Reading the interface of a minibinder for a single-stranded DNA-binding protein

The target is a single-stranded DNA-binding protein from a Geodermatophilaceae bacterium, and the binder is a helical miniprotein of 89 residues. The site is a patch of strands and loops that mixes aromatic and charged side chains. All structures and outcomes here are computed, and none has been tested by experiment.

Target sequence: MSLAVIDTNDVHLIGRLAEEPVHKTMPSGDAAVSFRLVVRRPPAAVRRQNTDSIECTSYRAATVKAAAGWAAGDVFEVHGALHRRFWRDGAATRSAYEVDVRTVRRVSRAPATKPRRSPVTTGAA

Starting binder: MSLAEILRLFREDPELREEFVAFMAKAYGMDPEAAEELRRFLLREGATEAEAEEFLDELGRRGVDINLSGFLLTMRNFIRRWRERRRRQ

Backbone model:
């Protein structure tokens, strides 16, 4: 136990996969997978946007392998941490937040062709 | 392999450490200052994951796009490949 570890950065999401995952190769040659999770917001009378699209990345080999079988609309449960990423865009340095996935689990598969109520999901890797 | 164990290996083996710094500098296009910062980080005793994240955020502000999970993966895989090469000698 360390007294220096009092900060909390723990993200828990359940949502639907927006589209097929994007498989990436890091500059080091190591594999990663990124995916976008659509998560519904709690109901609010005045909001125009009812969902958030949240970027997630996993560096675990098991998750990279499993993600090859994921389909848009599949429902996942994600645990991880919110991390800021940086990259160069020409001369500028840009940044954005994403979830660094610790675990991810598919809770349900998308219906084949059936439009329905928004799914409620859980998942772990 | 924990961050502490990884850093101990880099601290105790100058050849491993210097080859890793060169590898990262080439892979991420690091300027000499960023490469020196990486070398200093690898020499630290007992850095926590929070301290590693702070260091990586600083590298990120210099355009090095890697987070803690990616960094740990990279270090572990580099060490594994390094040990395989030496075993063949």
């Amino acid at each position: 136990m360390s007294l220096a570890v009092i900060d909390t950065n723990d993200v828990h999401l359940i949502g639907r996969l927006a589209e097929e995952p994007v498989h990436k190769t890091m500059p080091s040659g190591d594999a990663a997978v990124s995916f976008r999770l659509v998560v519904r917001r709690p109901p609010a009378a005045v909001r125009r946007q009812n969902t958030d699209s949240i970027e997630c990345t996993s560096y675990r080999a098991a998750t990279v392998k499993a993600a090859a079988g994921w389909a848009a609309g599949d429902v996942f449960e994600v645990h991880g941490a919110l991390h800021r990423r940086f990259w160069r865009d020409g001369a500028a340095t840009r940044s954005a937040y994403e979830v660094d996935v610790r675990t991810v689990r598919r809770v349900s598969r998308a219906p084949a062709t059936k439009p329905r109520r928004s799914p409620v999901t859980t998942g772990a890797a | 392999m924990s961050l502490a164990e990884i850093l101990r290996l880099f601290r105790e083996d100058p050849e491993l450490r210097e080859e890793f710094v060169a590898f990262m500098a080439k892979a991420y296009g690091m300027d000499p200052e960023a490469a020196e910062e990486l070398r200093r980080f690898l020499l630290r005793e007992g850095a926590t994951e929070a301290e590693a994240e702070e260091f990586l955020d600083e590298l990120g502000r210099r355009g090095v796009d890697i987070n803690l999970s990616g960094f740990l993966l990279t270090m572990r895989n580099f060490i594994r490949r390094w040990r395989e090469r030496r075993r063949r000698q």

At the start, the binder's second helix rests against target P27 and S28, and its fourth helix reaches target F86. The following loop and fifth helix meet target M26, D30, Y59, R85 and D100. Every mutation is in the binder, and each design is built on and compared with the current lead, initially the starting sequence.

Problem: Is the predicted effect of Y28E on affinity positive, negative or null?

Solution: Strongly negative. Binder Y28, in the second helix, lies against target P27, and with glutamate there the model finds no convincing complex. Aromatic rings pair well with proline, so a charged side chain is probably a poor substitute. The tyrosine stays.

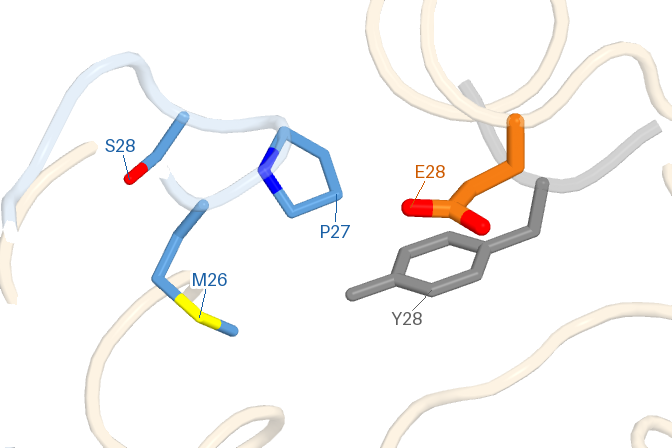
Y28E beside target M26, P27 and S28, with the old side chain in gray, the new one in orange and target residues in blue. Throughout, dashed lines are the polar contacts of just the one model drawn; the text follows the consensus of the predictions, so the two can differ.

Problem: True or false: relative to the current lead, S69P is predicted to favor binding.

Solution: False; predicted binding is about the same. Binder S69, early in the fifth helix, touches target Y59 and hydrogen bonds to target D100. Proline gives up that bond but rests against both residues, which suggests that a compact side chain can manage without it. The lead keeps serine.

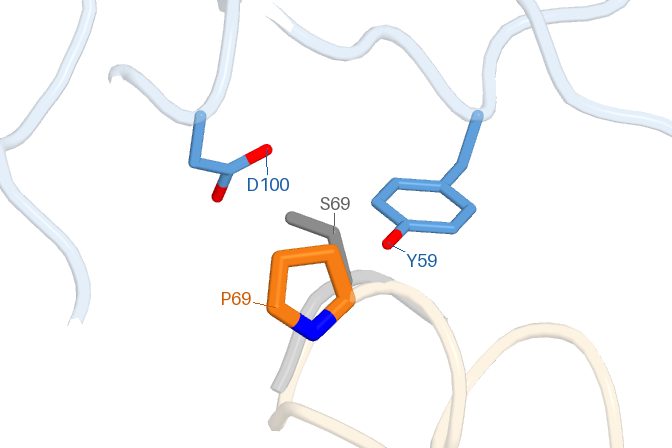
S69P with target Y59 and D100.

Problem: Is I66Q a favorable change for predicted binding?

Solution: It is neutral. In the binder's loop, I66 sits against target M26, whereas glutamine only grazes it. Meanwhile binder T74 gains hydrogen bonds to target S28 and D30, perhaps making up for the lost nonpolar contact. The mutation is not kept.

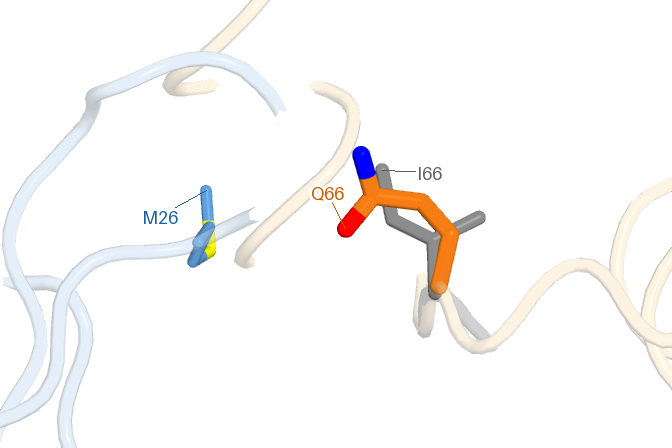
I66Q with target M26.

Problem: Does predicted binding come through G63Q intact?

Solution: Yes, intact, though no better. Binder G63, in the same loop, is only just within reach of target R88. Glutamine leans on that residue and hydrogen bonds to its backbone. These added contacts bring no evident benefit, and the lead is unchanged.

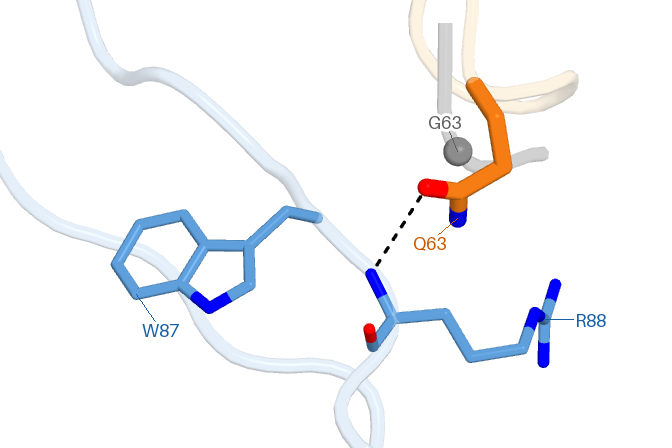
G63Q with target W87 and R88.

Problem: After G70V, is the binder expected to attach better than before?

Solution: No, it is expected to attach far less well. Binder G70, in the fifth helix, lightly brushes target M26 and Y59, and the valine design has no reliable docked position. Glycine may be what lets the helix come this close, with too little room for a branched side chain.

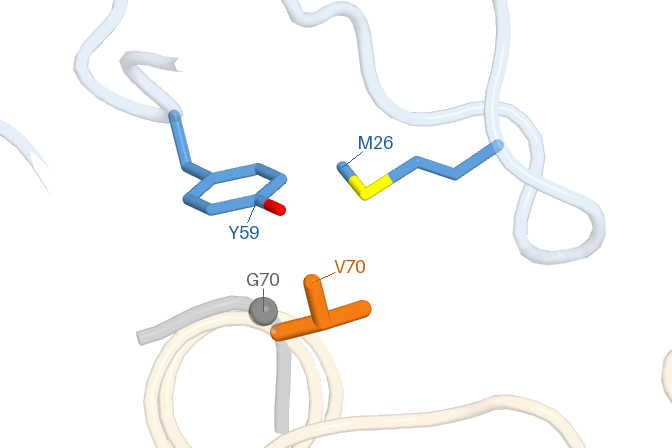
G70V with target M26 and Y59.

Problem: What is the predicted effect of G70W on affinity?

Solution: Negative, by a wide margin. Tryptophan puts a bulky double ring where the binder's glycine skims target M26 and Y59, and the model cannot place the binder with confidence. Together with the valine result, this suggests a tight spot rather than a pocket waiting to be filled. G70 stays.

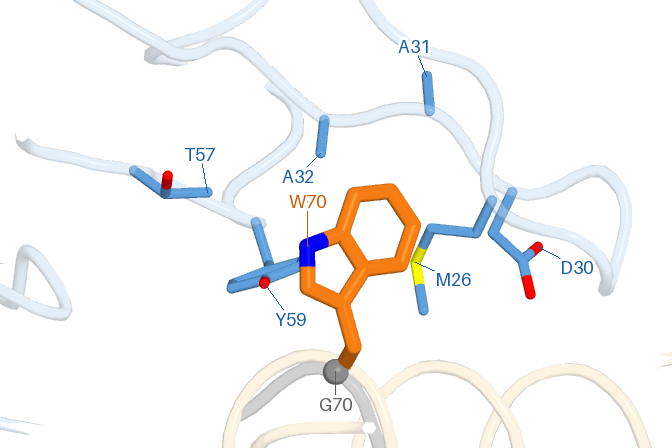
G70W overlaid on the lead's pose, with target M26, D30, A31, A32, T57 and Y59.

Problem: True or false: R61A, L73R and N77G together are predicted to favor binding.

Solution: False; they are predicted to disfavor it heavily. In the lead, binder R61 rests on target F86, while binder L73 and N77 meet target D30 from the fifth helix, N77 through a hydrogen bond. No dependable complex emerges for this design. It removes two contacting side chains and makes a leucine charged, so blame cannot be assigned to one mutation. None is kept.

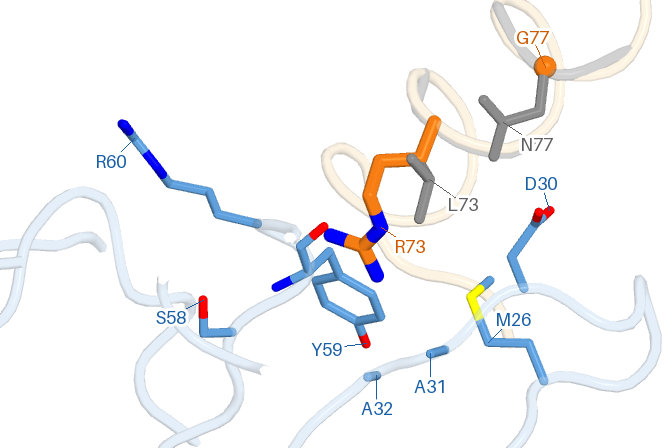
L73R and N77G overlaid on the lead's pose, with target M26, D30, A31, A32, S58, Y59 and R60.

Problem: Would E53D count as a favorable change in the predictions?

Solution: Yes, favorable. The mutation shortens an acidic side chain in the binder's fourth helix by one carbon. Neither glutamate nor aspartate makes lasting contact with the target, so the contacts at this position do not explain the gain. The E53D design becomes the current lead.

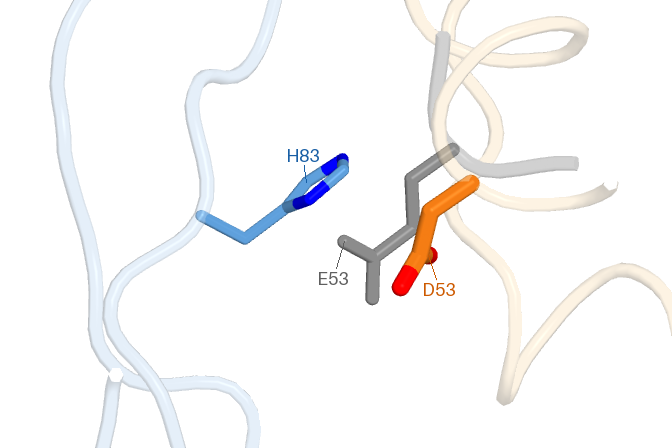
E53D with target H83.

Problem: Does predicted binding survive Y28F, D57L and N67L intact?

Solution: Yes, at about the same level. Binder F28 keeps the ring against target P27, and L57 settles on target R84 and F86, which the aspartate hardly reached. In the current lead, binder N67 touches target Y59 and H83 and hydrogen bonds to target D100. Leucine loses that bond but spreads across target T57, Y59, H83, R85, E98 and D100, with a backbone hydrogen bond to Y59.

Nearby, binder D53 and L68 gain contacts, while binder N77 stops packing against target D30. The broader footprint yields no net predicted gain, and the mutations are set aside.

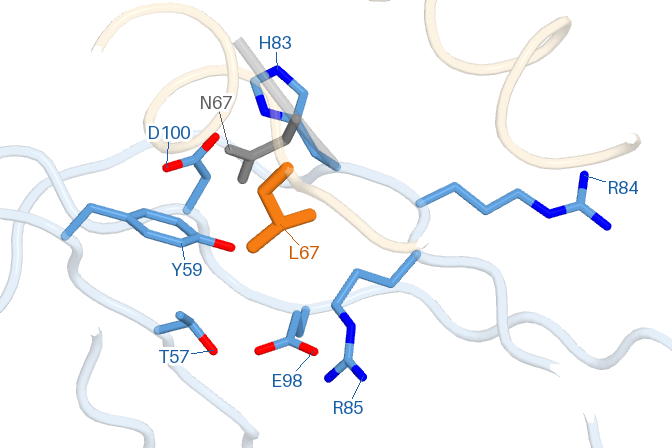
N67L with target T57, Y59, H83, R84, R85, E98 and D100.

Problem: With F23I, D57S and S69V, is the binder expected to attach better?

Solution: No, far less well in the prediction, with no credible docked arrangement. The design replaces the binder ring that lies on target S28, trims the lightly engaged D57, and puts a branched nonpolar group beside target Y59 and D100. Since S69P tolerates losing the hydrogen bond there, that loss alone is an unlikely explanation. The three effects cannot be separated, and the lead stands.

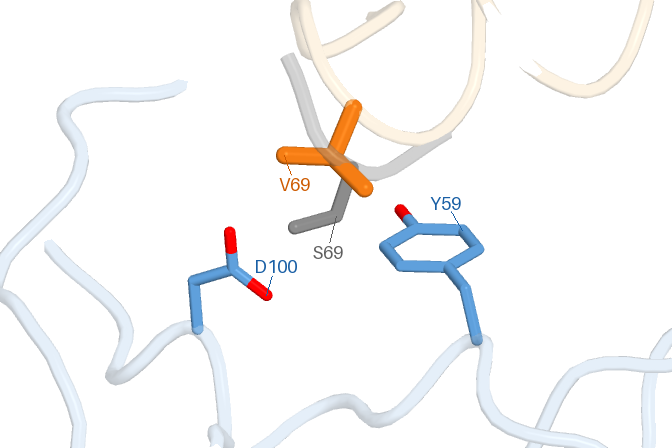
S69V with target Y59 and D100.

Problem: Is N67D predicted to have a positive, negative or null effect on affinity?

Solution: A large negative one. Aspartate keeps the binder loop against target Y59 and H83, but the asparagine's hydrogen bond to target D100 disappears, and a negative charge now sits near target E98 and D100. Leucine also lacks that bond and is tolerated in its three-mutation design, so repulsion is the likelier cause. N67D is dropped.

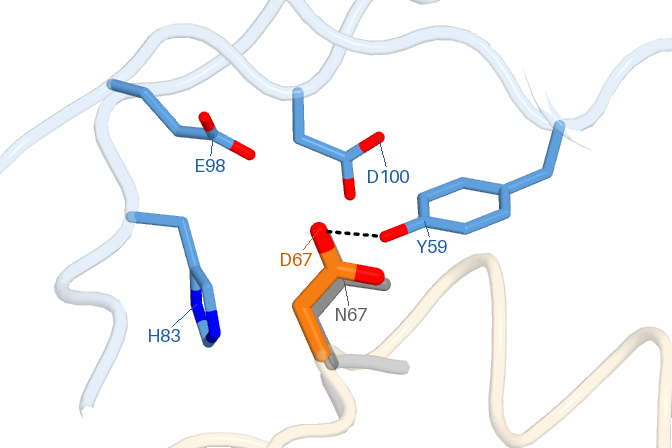
N67D with target Y59, H83, E98 and D100.

Problem: True or false: R61Q would favor binding in the model.

Solution: False; modelled binding is essentially unaffected. Binder R61, in the fourth helix, rests on target F86 with its positive charge close to target R84. Glutamine keeps the F86 contact and removes the like-charge pairing, which suggests that this repulsion costs little. The lead retains arginine.

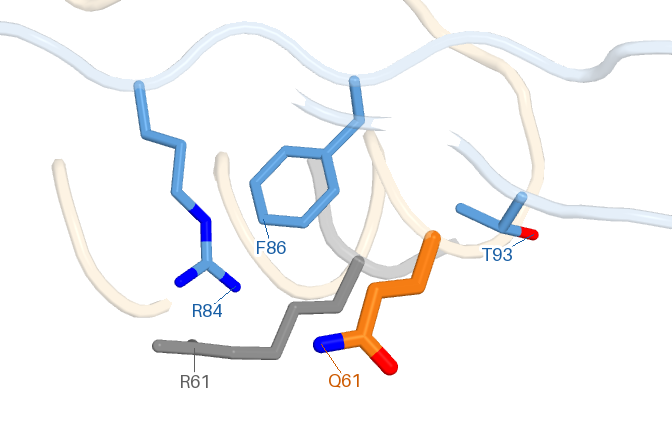
R61Q with target R84, F86 and T93.

Problem: Is the combination of F23L, Y28I and S69K favorable for predicted binding?

Solution: No, highly unfavorable, and the binder's placement becomes uncertain. The binder's two aromatic contacts with target S28 and P27 become aliphatic, while a long lysine replaces the small serine by target Y59 and D100. Lysine could in principle pair with that aspartate, but any such benefit fails to carry the design. Lost rings and crowding are both plausible causes, and nothing is carried forward.

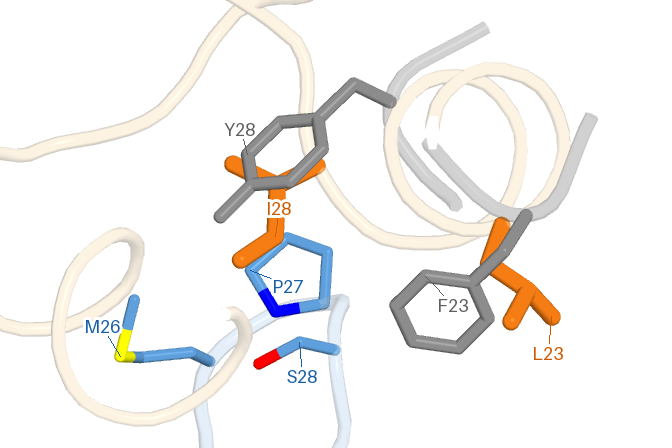
Y28I and F23L overlaid on the lead's pose, with target M26, P27 and S28.

Problem: Does predicted binding stay intact with Y28W, I66F and L73I?

Solution: No, it weakens sharply, leaving no trustworthy model of the complex. The binder side chains facing target P27 and M26 both grow, and the one facing target D30 now branches closer to its backbone. All three remain hydrophobic, so shape may matter as much as chemistry, although no single mutation is isolated. The lead is unchanged.

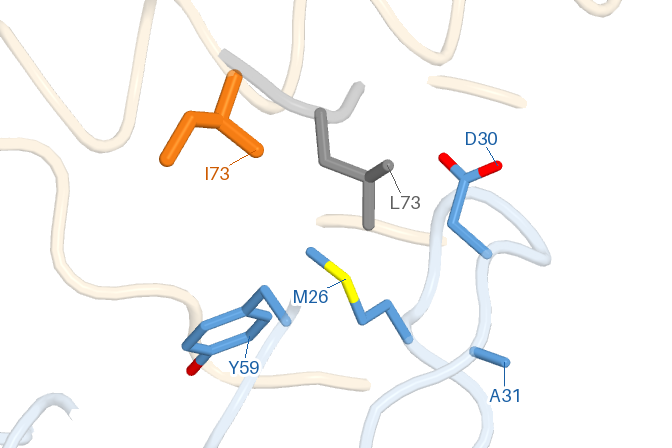
L73I overlaid on the lead's pose, with target M26, D30, A31 and Y59.

Problem: After T74V, does the model have the binder attaching better than before?

Solution: Yes, better. Binder T74, in the fifth helix, makes only glancing contact with target M26, S28 and D30. Valine swaps the hydroxyl for a methyl group and packs against M26 and S28. A nonpolar group of nearly the same size probably suits the methionine better without needing more room. T74V joins E53D in the current lead.

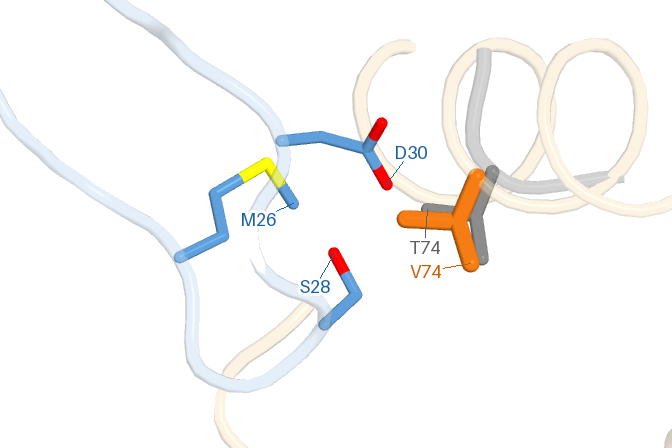
T74V with target M26, S28 and D30.

Problem: Is the computed effect of N67T on affinity positive, negative or null?

Solution: Null. In this lead, binder N67 rests against target Y59, whereas threonine makes only faint contact with target Y59, H83, R85 and D100. The loop position seems to accept another small, uncharged residue, but the mutation is not adopted on its own.

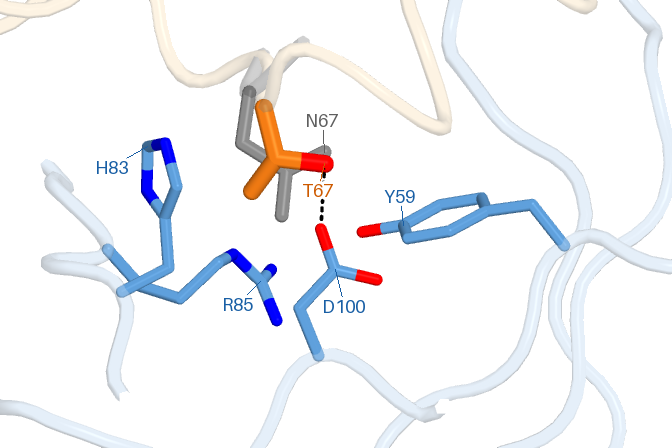
N67T with target Y59, H83, R85 and D100.

Problem: True or false: compared with the current lead, D65I is expected to favor binding.

Solution: False; it is expected to disfavor binding strongly. Binder D65, in the loop, forms a salt bridge with target R85 and lies against target F86. Isoleucine preserves the F86 contact but cannot pair with the arginine. The lost salt bridge is the likely cause, and the aspartate stays.

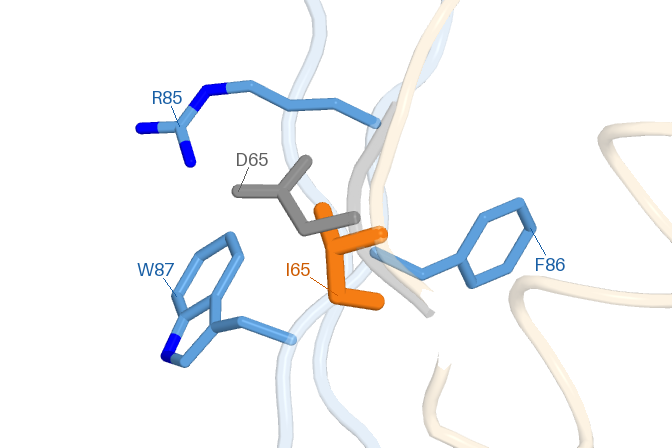
D65I with target R85, F86 and W87.

Problem: Are D57Q, G60V and N67T together a favorable change for predicted binding?

Solution: Yes, favorable. In the binder's fourth helix, D57 and G60 scarcely reach target F86. Now Q57 packs against it, and V60 covers both F86 and target W87. Binder T67 hydrogen bonds to target Y59 and touches target R85. Binder R61 and D65 give up their F86 contacts, and R61 no longer sits near target R84.

N67T alone is neutral on the same lead, so the gain appears to need at least one of the helix mutations, plausibly through fuller coverage of the aromatic pair. All three enter the current lead.

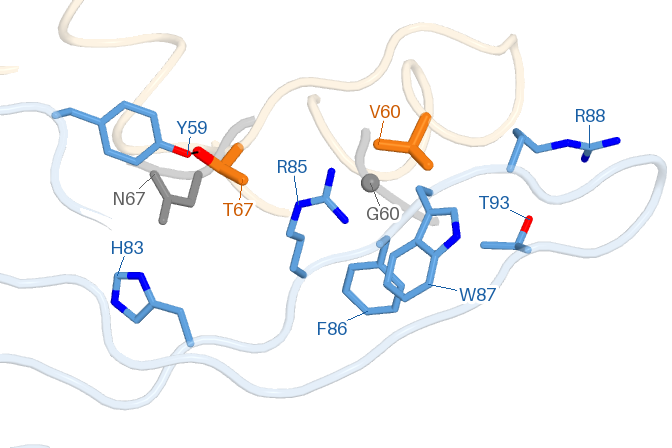
N67T and G60V with target Y59, H83, R85, F86, W87, R88 and T93.

Problem: Does predicted binding come through R61E, D65K and L73A intact?

Solution: No, it falls steeply, and the model settles on no clear complex. In the lead, binder R61 hydrogen bonds through its backbone to target R88, binder D65 pairs with target R85, and binder L73 lies on target D30 and Y59. The design reverses two charges and cuts back the leucine. Given the D65I result, lysine facing R85 is a natural suspect, but the others may contribute. None is kept.

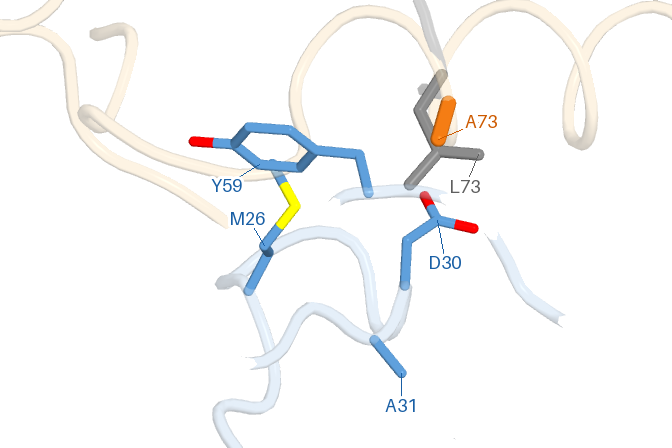
L73A overlaid on the lead's pose, with target M26, D30, A31 and Y59.

The best design overall carries E53D, D57Q, G60V, N67T and T74V. Its predicted binding is far better than that of the starting design, and its interface is modelled with confidence.

Final binder: MSLAEILRLFREDPELREEFVAFMAKAYGMDPEAAEELRRFLLREGATEAEADEFLQELVRRGVDITLSGFLLVMRNFIRRWRERRRRQ

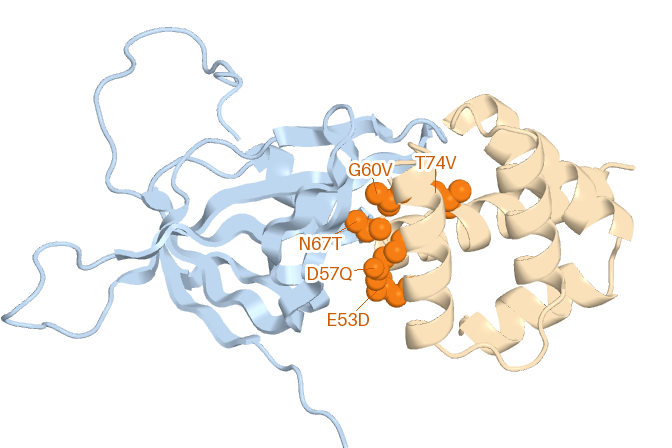
The whole final complex, with the target in pale blue, the binder in pale orange and side chains that differ from the start as orange spheres.

So what does this target want from a binder? The predictions favor an acidic residue at binder position 65 to meet target R85, glycine at 70 beside target M26 and Y59, and a compact nonpolar valine at 74 against target M26 and S28. They favor a ring of tyrosine or phenylalanine size at 28 for target P27. Glutamine at 57 and valine at 60 cover target F86 and W87, and are supported as a set with threonine at 67. Aspartate at 53 is preferred for reasons its contacts do not reveal.

Binder F23, L73 and N77 also carry the modelled interface and are sensible to keep, though they are only ever changed alongside other residues. In the final model, binder R81 adds a salt bridge to target D30. Binder positions 61, 63, 66 and 69 each tolerate a substitution without gaining from it.

The predictions argue against a negative charge at binder position 28 or at 67, the latter close to target E98 and D100. They also argue against bulk at 70 and against giving up the salt bridge at 65. Extra contacts alone are no guarantee of better predicted binding.